# Nanobody variants against an alphaproteobacterial thioesterase domain protein

The target is a thioesterase domain-containing protein from Alphaproteobacteria; the sequence shown may be one domain of it.

Target sequence: MTELSVTHPVVTRVAPAELGGPGAPLAEHCSAVAIAALREAVGAGFRMTSLALDVASHPLEDADVELTARIDKRARSIVFASVEARSGMRMVFSAQGLFSAASS

Starting nanobody, the first template: QVQLVESGGGLVQAGGSLRLSCVVSGSSFSNALHGWYRQAPGKQRELVAAIYSPGLIDYVDSVKGRFTISKDNAKKTVYLQMNSLKPEDTADYFCNLFSMTPGGLDVWGQGTQVTVSS

Modelled complex:
């Protein structure tokens, strides 16, 4: 039985500084934020085994960035999730994570 | 466009074996989650086995030790080796491909019937 409770996208917000602002978003900062959002969406008991991250080259605006995370596919112990980070209509980063159950 | 074609189903006595094949065309085969699902009449489709890589494979508990999922990248084919078959394994078996690339590709085959007689 899967305990991932998200039936709708989960929306959160982060300040531009958390993404490496001011200036263009930094991949190392975006990856940490993306991993946290993906882990929250997937829930306890899963380990991330891969991450694909795309980060925009445009400077961050002085406004909070909205993160939307979702479950894309669930096949028992194997879960795919994604997160998009947007400032208004502009994409800041997107990420996709592959997760597997942590137990052996 | 991506197409999945299952084969290898049929009628077999309990305790017997079958090997299902799923040939994938029109897609990148290696970077995808491949799965076998089954659906008995009047029941929901359930996962049987899934493979992303040799180190990332899962099975439903009722088939562990009896079924083996594998893939051949050169032939773009996914296999389900089904041993020690039981009447409870009777179902339509469907192969599935999921890719994380934009929008998430989630494609199903037409199914192949497996019937296990007692």
């Amino acid at each position: 039985m899967t305990e991932l409770s998200v039936t709708h996208p989960v929306v959160t917000r982060v300040a531009p500084a958390e993404l490496g602002g001011p200036g263009a978003p930094l991949a190392e900062h975006c990856s940490a934020v993306a991993i946290a959002a993906l882990r929250e969406a997937v829930g306890a008991g899963f380990r991330m085994t891969s991450l694909a991250l795309d980060v925009a080259s445009h400077p961050l605006e002085d406004a909070d960035v909205e993160l939307t995370a979702r479950i894309d596919k669930r096949a028992r112990s194997i879960v795919f999730a994604s997160v998009e980070a947007r400032s208004g209509m502009r994409m800041v980063f997107s990420a996709q994570g592959l997760f597997s159950a942590a137990s052996s | 466009q991506v197409q999945l074609v299952e084969s290898g189903g049929g009628l077999v006595q309990a305790g017997g074996s079958l090997r299902l094949s799923c040939v994938v065309s029109g897609s990148s085969f290696s970077n995808a989650l491949h799965g076998w699902y089954r659906q008995a009449p009047g029941k929901q489709r359930e996962l049987v086995a899934a493979i992303y890589s040799p180190g990332l494979i899962d099975y439903v508990d009722s088939v562990k030790g009896r079924f083996t999922i594998s893939k051949d990248n050169a032939k773009k084919t996914v296999y389900l080796q089904m041993n020690s078959l039981k009447p409870e394994d009777t179902a339509d078996y469907f192969c599935n491909l999921f890719s994380m690339t934009p929008g998430g590709l989630d494609v199903w085959g037409q199914g192949t019937q497996v019937t296990v007689s007692s």

The structures and binding effects described here are all computed predictions; none has been measured. Residues are numbered sequentially along each chain as shown, not by an antibody scheme.

## CDR1 and CDR3: positions 33, 106 and 100

When L33M + D106E is applied, contact with the target should weaken. In the template, the binder's L33 in CDR1 rests on target I78 and F80, while D106 in CDR3 forms a salt bridge with target K73. M33 reaches further, to K73 and A75 as well, and E106 keeps the salt bridge. Binder D58 loses its salt bridge with target R76 but gains a hydrogen bond to that residue's backbone. These mixed contacts do not clearly explain the drop. The starting design stays the template.

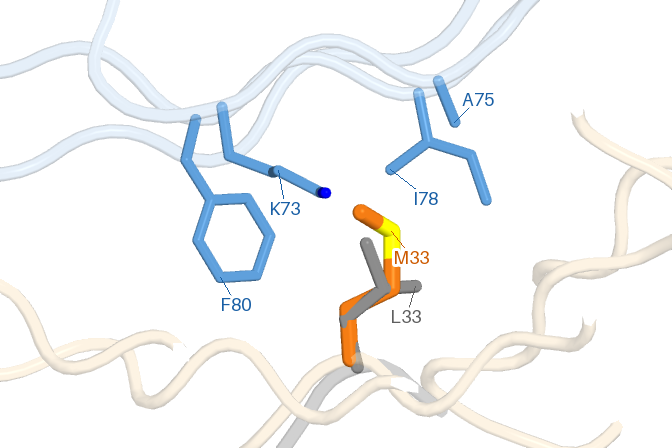
Close-up of L33M, with the old side chain in gray, the new one in orange and target residues K73, A75, I78 and F80 in blue. Only one of the repeated predictions is pictured each time, with dashes for its possible hydrogen bonds; a bond that most other predictions lack is treated as absent in the text.

The M100Y + T101A variant is likely to bind the target more avidly than the running best. Both positions are in CDR3. M100 lies against target F80 and Q96; Y100 keeps those contacts, adds D72, and forms hydrogen bonds to D72 and to the backbone of A81. T101 only grazes Q96, and A101 has no steady contact. Tyrosine probably helps by pairing an aromatic ring with a polar group, though the two changes are not separated. Both carry forward into the template.

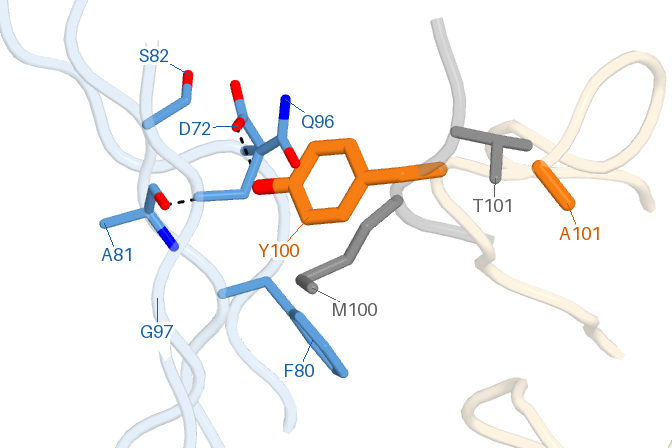
Close-up of M100Y and T101A beside target residues D72, F80, A81, S82, Q96 and G97.

## CDR2 and its neighbors: positions 52, 56, 33 and 57

Y52A + L56Y is predicted to be strongly unfavorable for binding. In CDR2 of the template, Y52 covers target F80 and L98, and L56 covers I78 and L98. A52 has only faint contact with I78 and F80, while Y56 holds I78 but exchanges L98 for S100. Alanine is much smaller than tyrosine, so lost hydrophobic contact at position 52 may contribute. The template is unchanged.

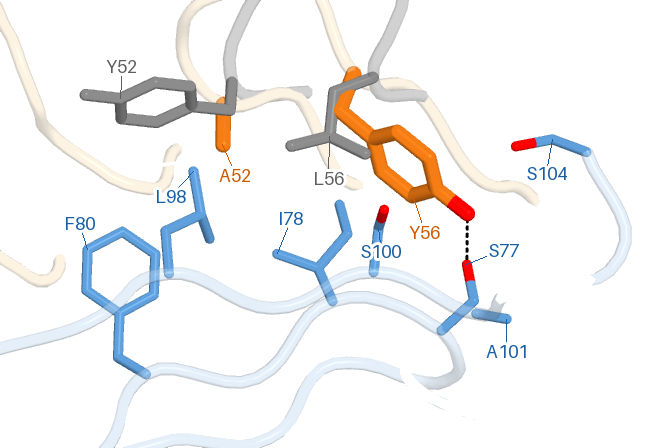
Close-up of Y52A and L56Y, with target residues S77, I78, F80, L98, S100, A101 and S104 drawn.

When L33F + P102G is applied, contact with the target should persist, with predicted binding about the same. F33 keeps F80, gives up I78 and gains K73 and A75. Position 102, in CDR3, has no steady target contact with either residue. Around R76, binder L47 loses its packing, D58 its salt bridge and Y59 its backbone hydrogen bond, though D58 gains a hydrogen bond to the R76 backbone. The gains and losses may roughly cancel. Neither change is carried forward.

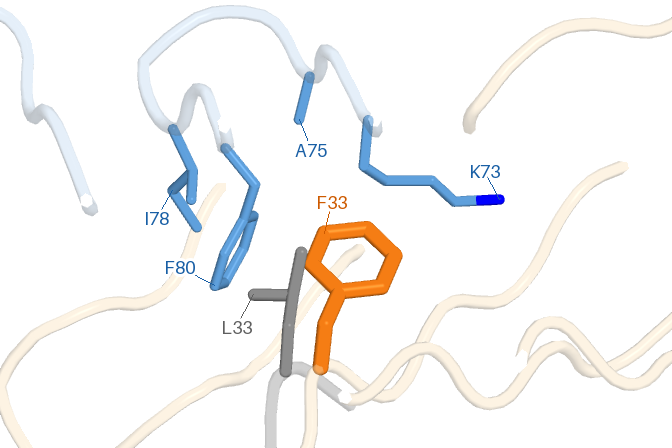
Close-up of L33F near target residues K73, A75, I78 and F80.

The I57M + G104S variant is likely to bind the target more avidly than the running best. I57, in CDR2, has no steady target contact; M57 makes slight contact with S77 and I78. Position 104, in CDR3, touches nothing steadily before or after. The longer methionine may supply a little extra hydrophobic contact, but so small a difference does not fully explain the predicted gain. Both changes join the template.

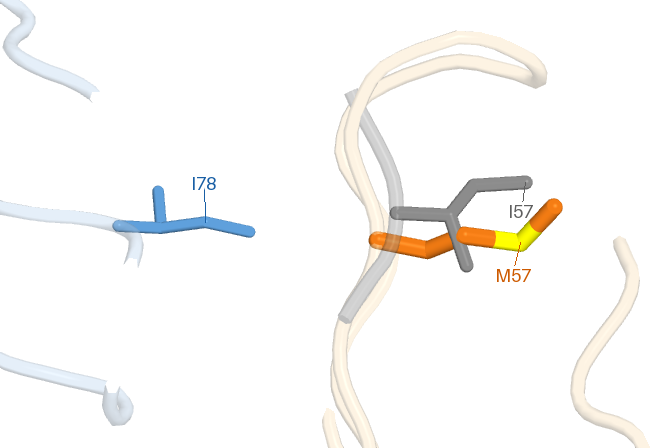
Close-up of I57M, with target residue I78 drawn.

L33W + M57I is predicted to be strongly unfavorable for binding. W33 keeps I78 and F80 and adds K73 and A75, so its own contacts grow. I57, which undoes a change already in the template, retains only a faint touch on S77. Elsewhere, D58 gains packing on A75 but loses its salt bridge with R76, and L47 and Y59 also lose their R76 contacts. This exchange does not settle why the predicted loss is so large. The template keeps L33 and M57.

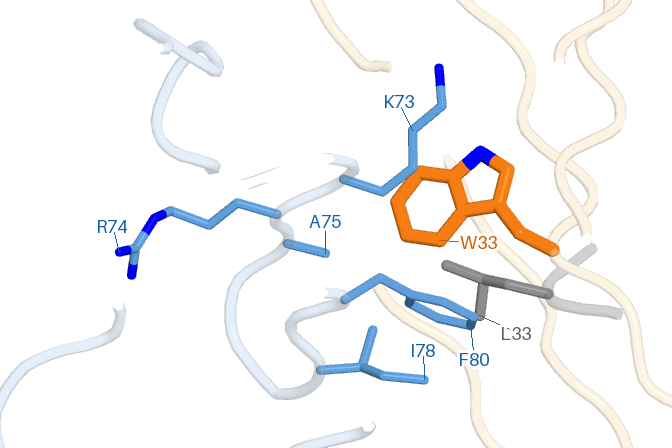
Close-up of L33W with target residues K73, R74, A75, I78 and F80.

When L33W + P102G is applied, contact with the target should weaken. W33 again spans K73, A75, I78 and F80, and G102, like P102, makes no steady contact. D58 gains packing on A75 and a hydrogen bond to the R76 backbone, but its salt bridge is lost, as are L47's packing on R76 and L56's on L98. The bulky indole may displace neighboring contacts, though glycine's effect cannot be separated. The template stands.

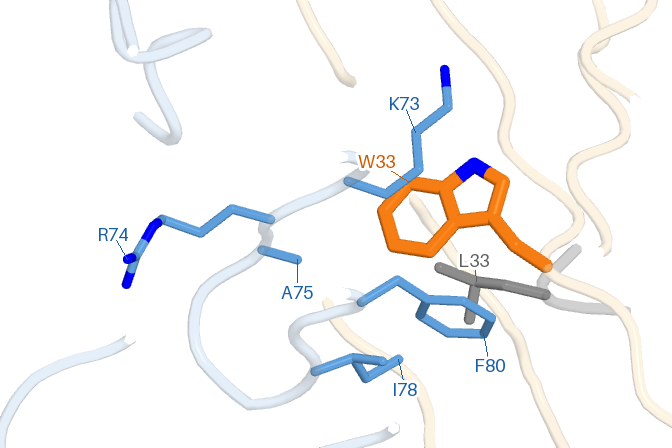
Close-up of L33W in the variant that also carries P102G, with target residues K73, R74, A75, I78 and F80 drawn.

## The aromatic positions and the edge of CDR2

The Y52W + F98H variant is likely to bind the target far less avidly than the running best. Y52 contacts F80 and L98 from CDR2; F98 contacts D72, K73 and F80 from CDR3. The model places neither replacement reliably, so no new contacts can be read. Histidine is more polar than phenylalanine and may suit the F80 surface less well, but tryptophan at 52 could also be responsible. Neither change is kept.

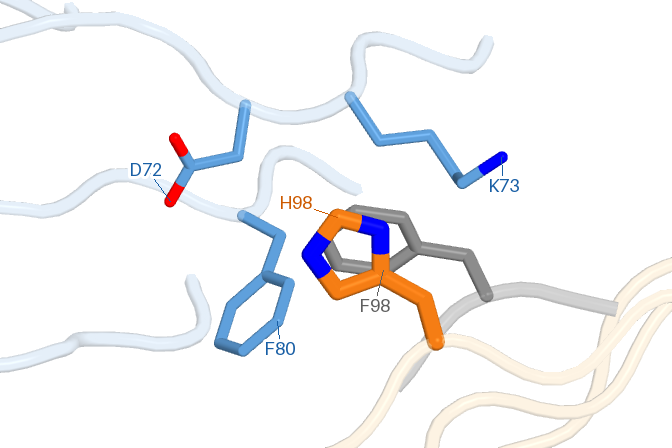
Close-up of F98H near target residues D72, K73 and F80.

L56F + Y59E is predicted to be strongly unfavorable for binding. F56 loses L98 and only brushes I78, whereas L56 is in firm contact with both. At position 59, also in CDR2, the hydrogen bond to R76 comes from the binder's backbone and survives the switch to glutamate. D58 gains a hydrogen bond to the R76 backbone, and D106 gains packing on K73. The reduced hydrophobic contact at 56 is a plausible contributor. The template remains as before.

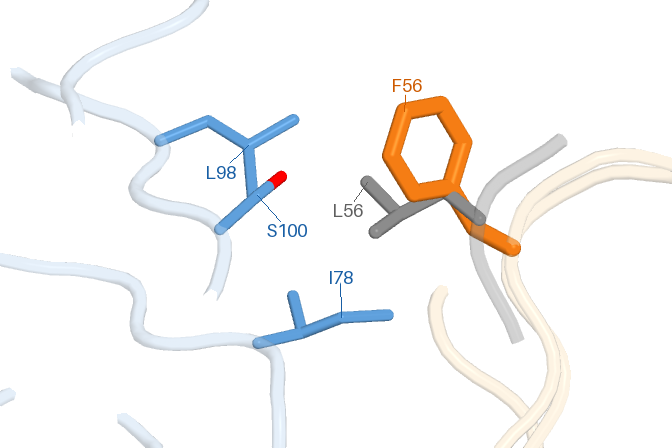
Close-up of L56F with target residues I78, L98 and S100.

When M57I + Y100Q is applied, contact with the target should weaken. I57 loses the slight touch on S77 and I78. Q100 keeps the hydrogen bonds to D72 and the A81 backbone and still lies against F80 and Q96, but no longer packs against D72. Glutamine has no aromatic ring, which may explain part of the loss even though its polar contacts persist. M57 and Y100 both stay in the template.

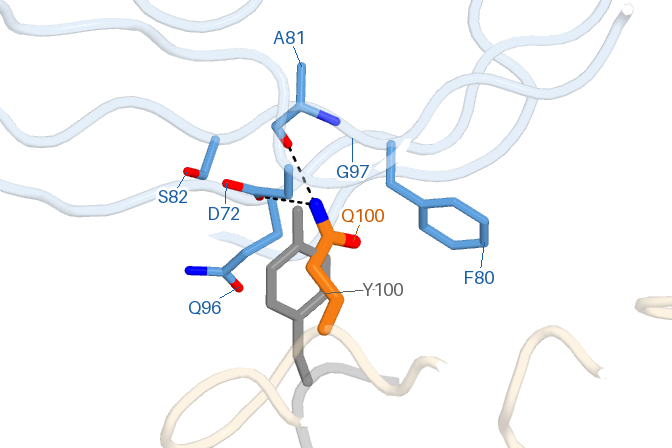
Close-up of Y100Q, with target residues D72, F80, A81, S82, Q96 and G97 drawn.

## The R76 and S77 contacts, with positions 33 and 56

The D58V + Y59E variant is likely to bind the target far less avidly than the running best. In the template, D58 forms a salt bridge with R76 and hydrogen bonds to S77, including its backbone; Y59 contributes a backbone hydrogen bond to R76. Neither new residue has a dependable modeled position. Valine has no charge or polar side-chain group, so it cannot replace aspartate's interactions, a likely part of the loss. The template is retained.

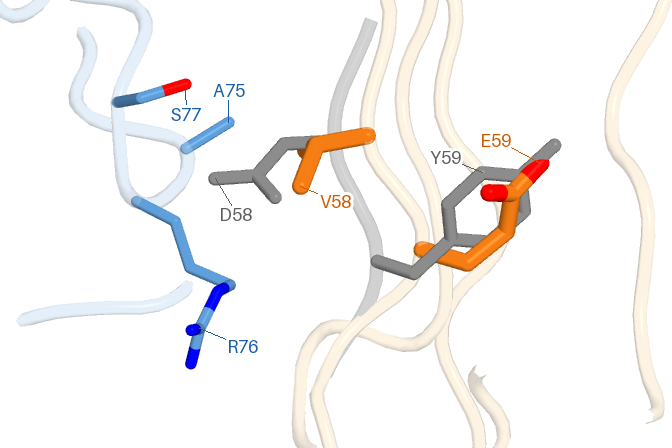
Close-up of D58V and Y59E, laid onto the earlier design's pose, with target residues A75, R76 and S77.

L33Q + L56P is predicted to be strongly unfavorable for binding. Both leucines contact hydrophobic target residues: L33 meets I78 and F80, and L56 meets I78 and L98. The prediction gives no trustworthy placement for Q33 or P56. Polar glutamine is probably a poor match for the I78 and F80 surface, but the pair does not show how much each change costs. Both leucines remain.

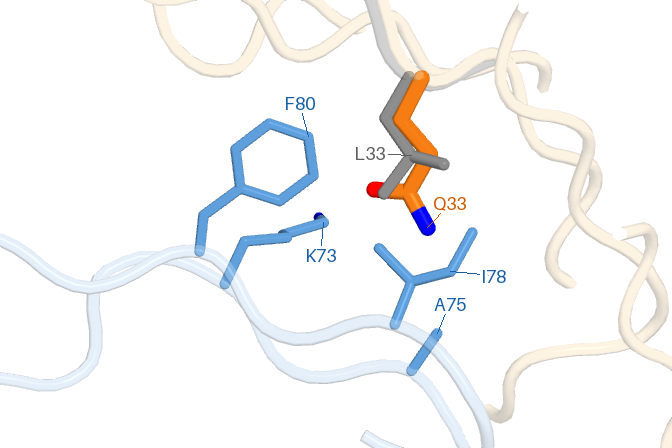
Close-up of L33Q beside target residues K73, A75, I78 and F80.

When L56I + Y59R is applied, contact with the target should persist, with predicted binding about the same. I56 holds on to I78 but gives up L98. R59 keeps the backbone hydrogen bond to R76, and neighboring V60 gains packing on that residue. Isoleucine is close to leucine in size and hydrophobicity, which may be why the pair is tolerated. The template still carries L56 and Y59.

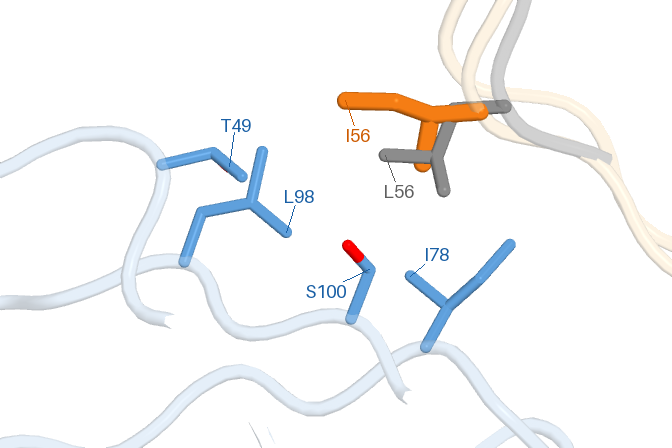
Close-up of L56I, with target residues T49, I78, L98 and S100 drawn.

## The I78 and F80 surface, from CDR1 to CDR3

The L33W + Y52V variant is likely to bind the target more avidly than the running best. W33 spreads over K73, R74, A75, I78 and F80. V52 keeps F80 and exchanges L98 for I78, while N31 in CDR1 now packs on L98. D58 gains packing on A75 and a hydrogen bond to the R76 backbone, though the D58 salt bridge and the R76 contacts of L47 and Y59 are lost. Valine is smaller than tyrosine and may leave room for tryptophan. Both changes enter the template.

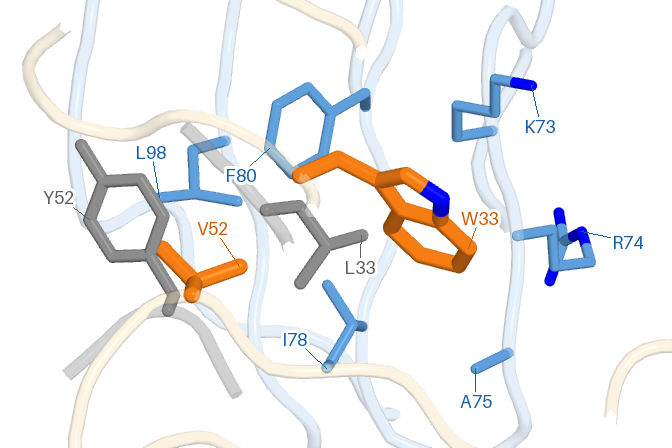
Close-up of L33W and Y52V with target residues K73, R74, A75, I78, F80 and L98.

V52F + Y100F is predicted to be strongly unfavorable for binding. In the template, V52 rests on I78 and F80; Y100 contacts D72, F80, S82 and Q96 and hydrogen-bonds to D72 and the A81 backbone. Neither phenylalanine is placed with confidence. F100 lacks tyrosine's hydroxyl and cannot make those side-chain hydrogen bonds, a probable cost, although F52 may add its own. V52 and Y100 are retained.

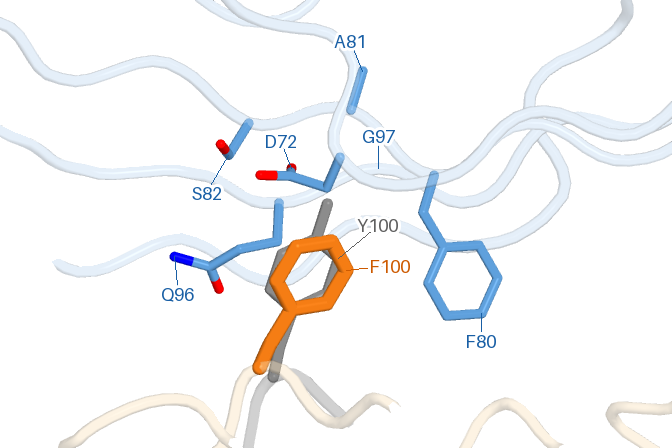
Close-up of Y100F near target residues D72, F80, A81, S82, Q96 and G97.

When S53N + L105I is applied, contact with the target should persist unchanged. S53 in CDR2 and L105 in CDR3 make no steady target contacts, and neither do their replacements. With nothing gained or lost at the interface, a similar predicted affinity is unsurprising. The template keeps S53 and L105.

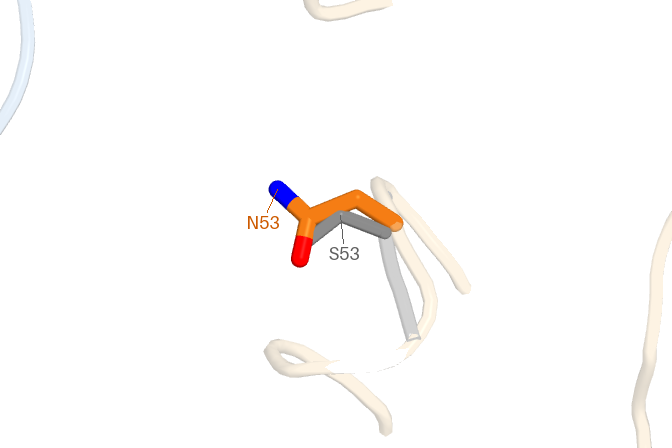
Close-up of S53N, with no target residue close enough to be drawn.

The W33Y + F98Q variant is likely to bind the target far less avidly than the running best. W33 covers five target residues, from K73 to F80, and F98 lies against D72, K73 and F80. No reliable pose emerges for Y33 or Q98. Glutamine replaces an aromatic ring with a polar chain, which may weaken the F80 contact; the share due to Y33 is unknown. Neither change is adopted.

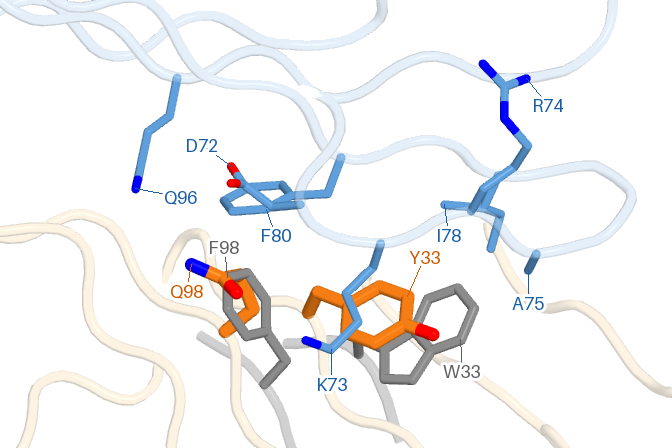
Close-up of W33Y and F98Q, with target residues D72, K73, R74, A75, I78, F80 and Q96 drawn.

V52M + Y100W is predicted to be strongly unfavorable for binding. M52 keeps F80 but loses I78. W100 retains the D72 hydrogen bond, F80 and Q96 and gains G97 and L98, but loses the A81 backbone hydrogen bond and its packing on D72 and S82. N31 also loses L98, and W33 loses R74. Tryptophan is larger than tyrosine and may fit less well here, though methionine could contribute. The template stays as it was.

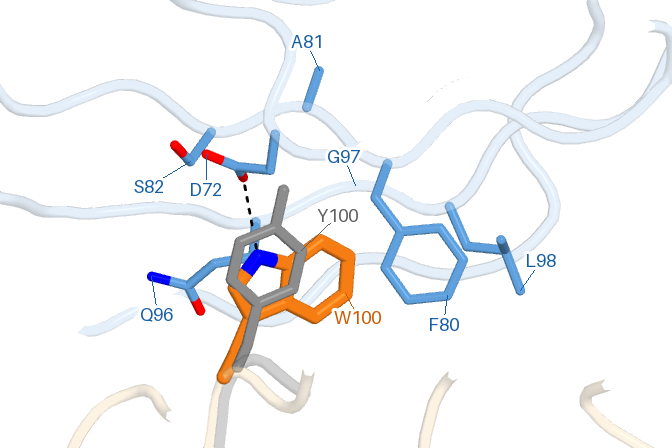
Close-up of Y100W beside target residues D72, F80, A81, S82, Q96, G97 and L98.

## The final design

The best design overall is the L33W + Y52V variant, which also carries M100Y, T101A, I57M and G104S. It is predicted to bind far better than the starting nanobody, and its modeled interface is confident.

Final nanobody: QVQLVESGGGLVQAGGSLRLSCVVSGSSFSNAWHGWYRQAPGKQRELVAAIVSPGLMDYVDSVKGRFTISKDNAKKTVYLQMNSLKPEDTADYFCNLFSYAPGSLDVWGQGTQVTVSS

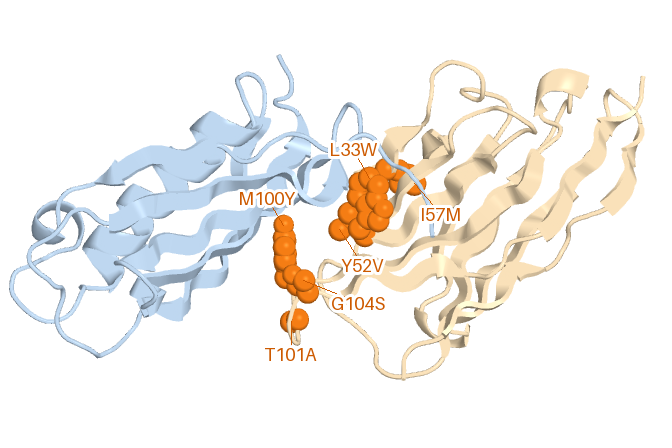
The whole final complex, with the target in pale blue, the binder in pale orange and the side chains that differ from the start shown as orange spheres.

## What this target wants from a binder

The predictions favor a hydrophobic center facing target I78, F80 and L98, framed by polar and charged contacts to D72, K73, R76 and S77.

At binder position 33, they favor a hydrophobic side chain. Tryptophan appears in a gain only alongside V52; with Y52 in place, both variants carrying it fall behind. Position 52 therefore seems best kept to valine when W33 is present. Position 56 favors leucine, with isoleucine tolerated; phenylalanine, tyrosine and proline appear only in losing pairs.

In CDR3, F98 is worth keeping, since both variants with a polar replacement lose heavily. Y100 combines ring contacts with hydrogen bonds to D72 and the A81 backbone, and glutamine, phenylalanine and tryptophan each accompany a loss. Aspartate suits position 58, near R76 and S77, and position 106, facing K73. The evidence at 106 is thin, because glutamate keeps the salt bridge and was tried only with L33M.

M57 belongs to a predicted gain, but its contacts are too slight to explain it. T101A and G104S are likewise untested alone. What to avoid is clearer: polar residues against I78 and F80, loss of the acid at 58, and extra bulk at 52. Nearly every change was tried in a pair, so these are leanings, not isolated effects.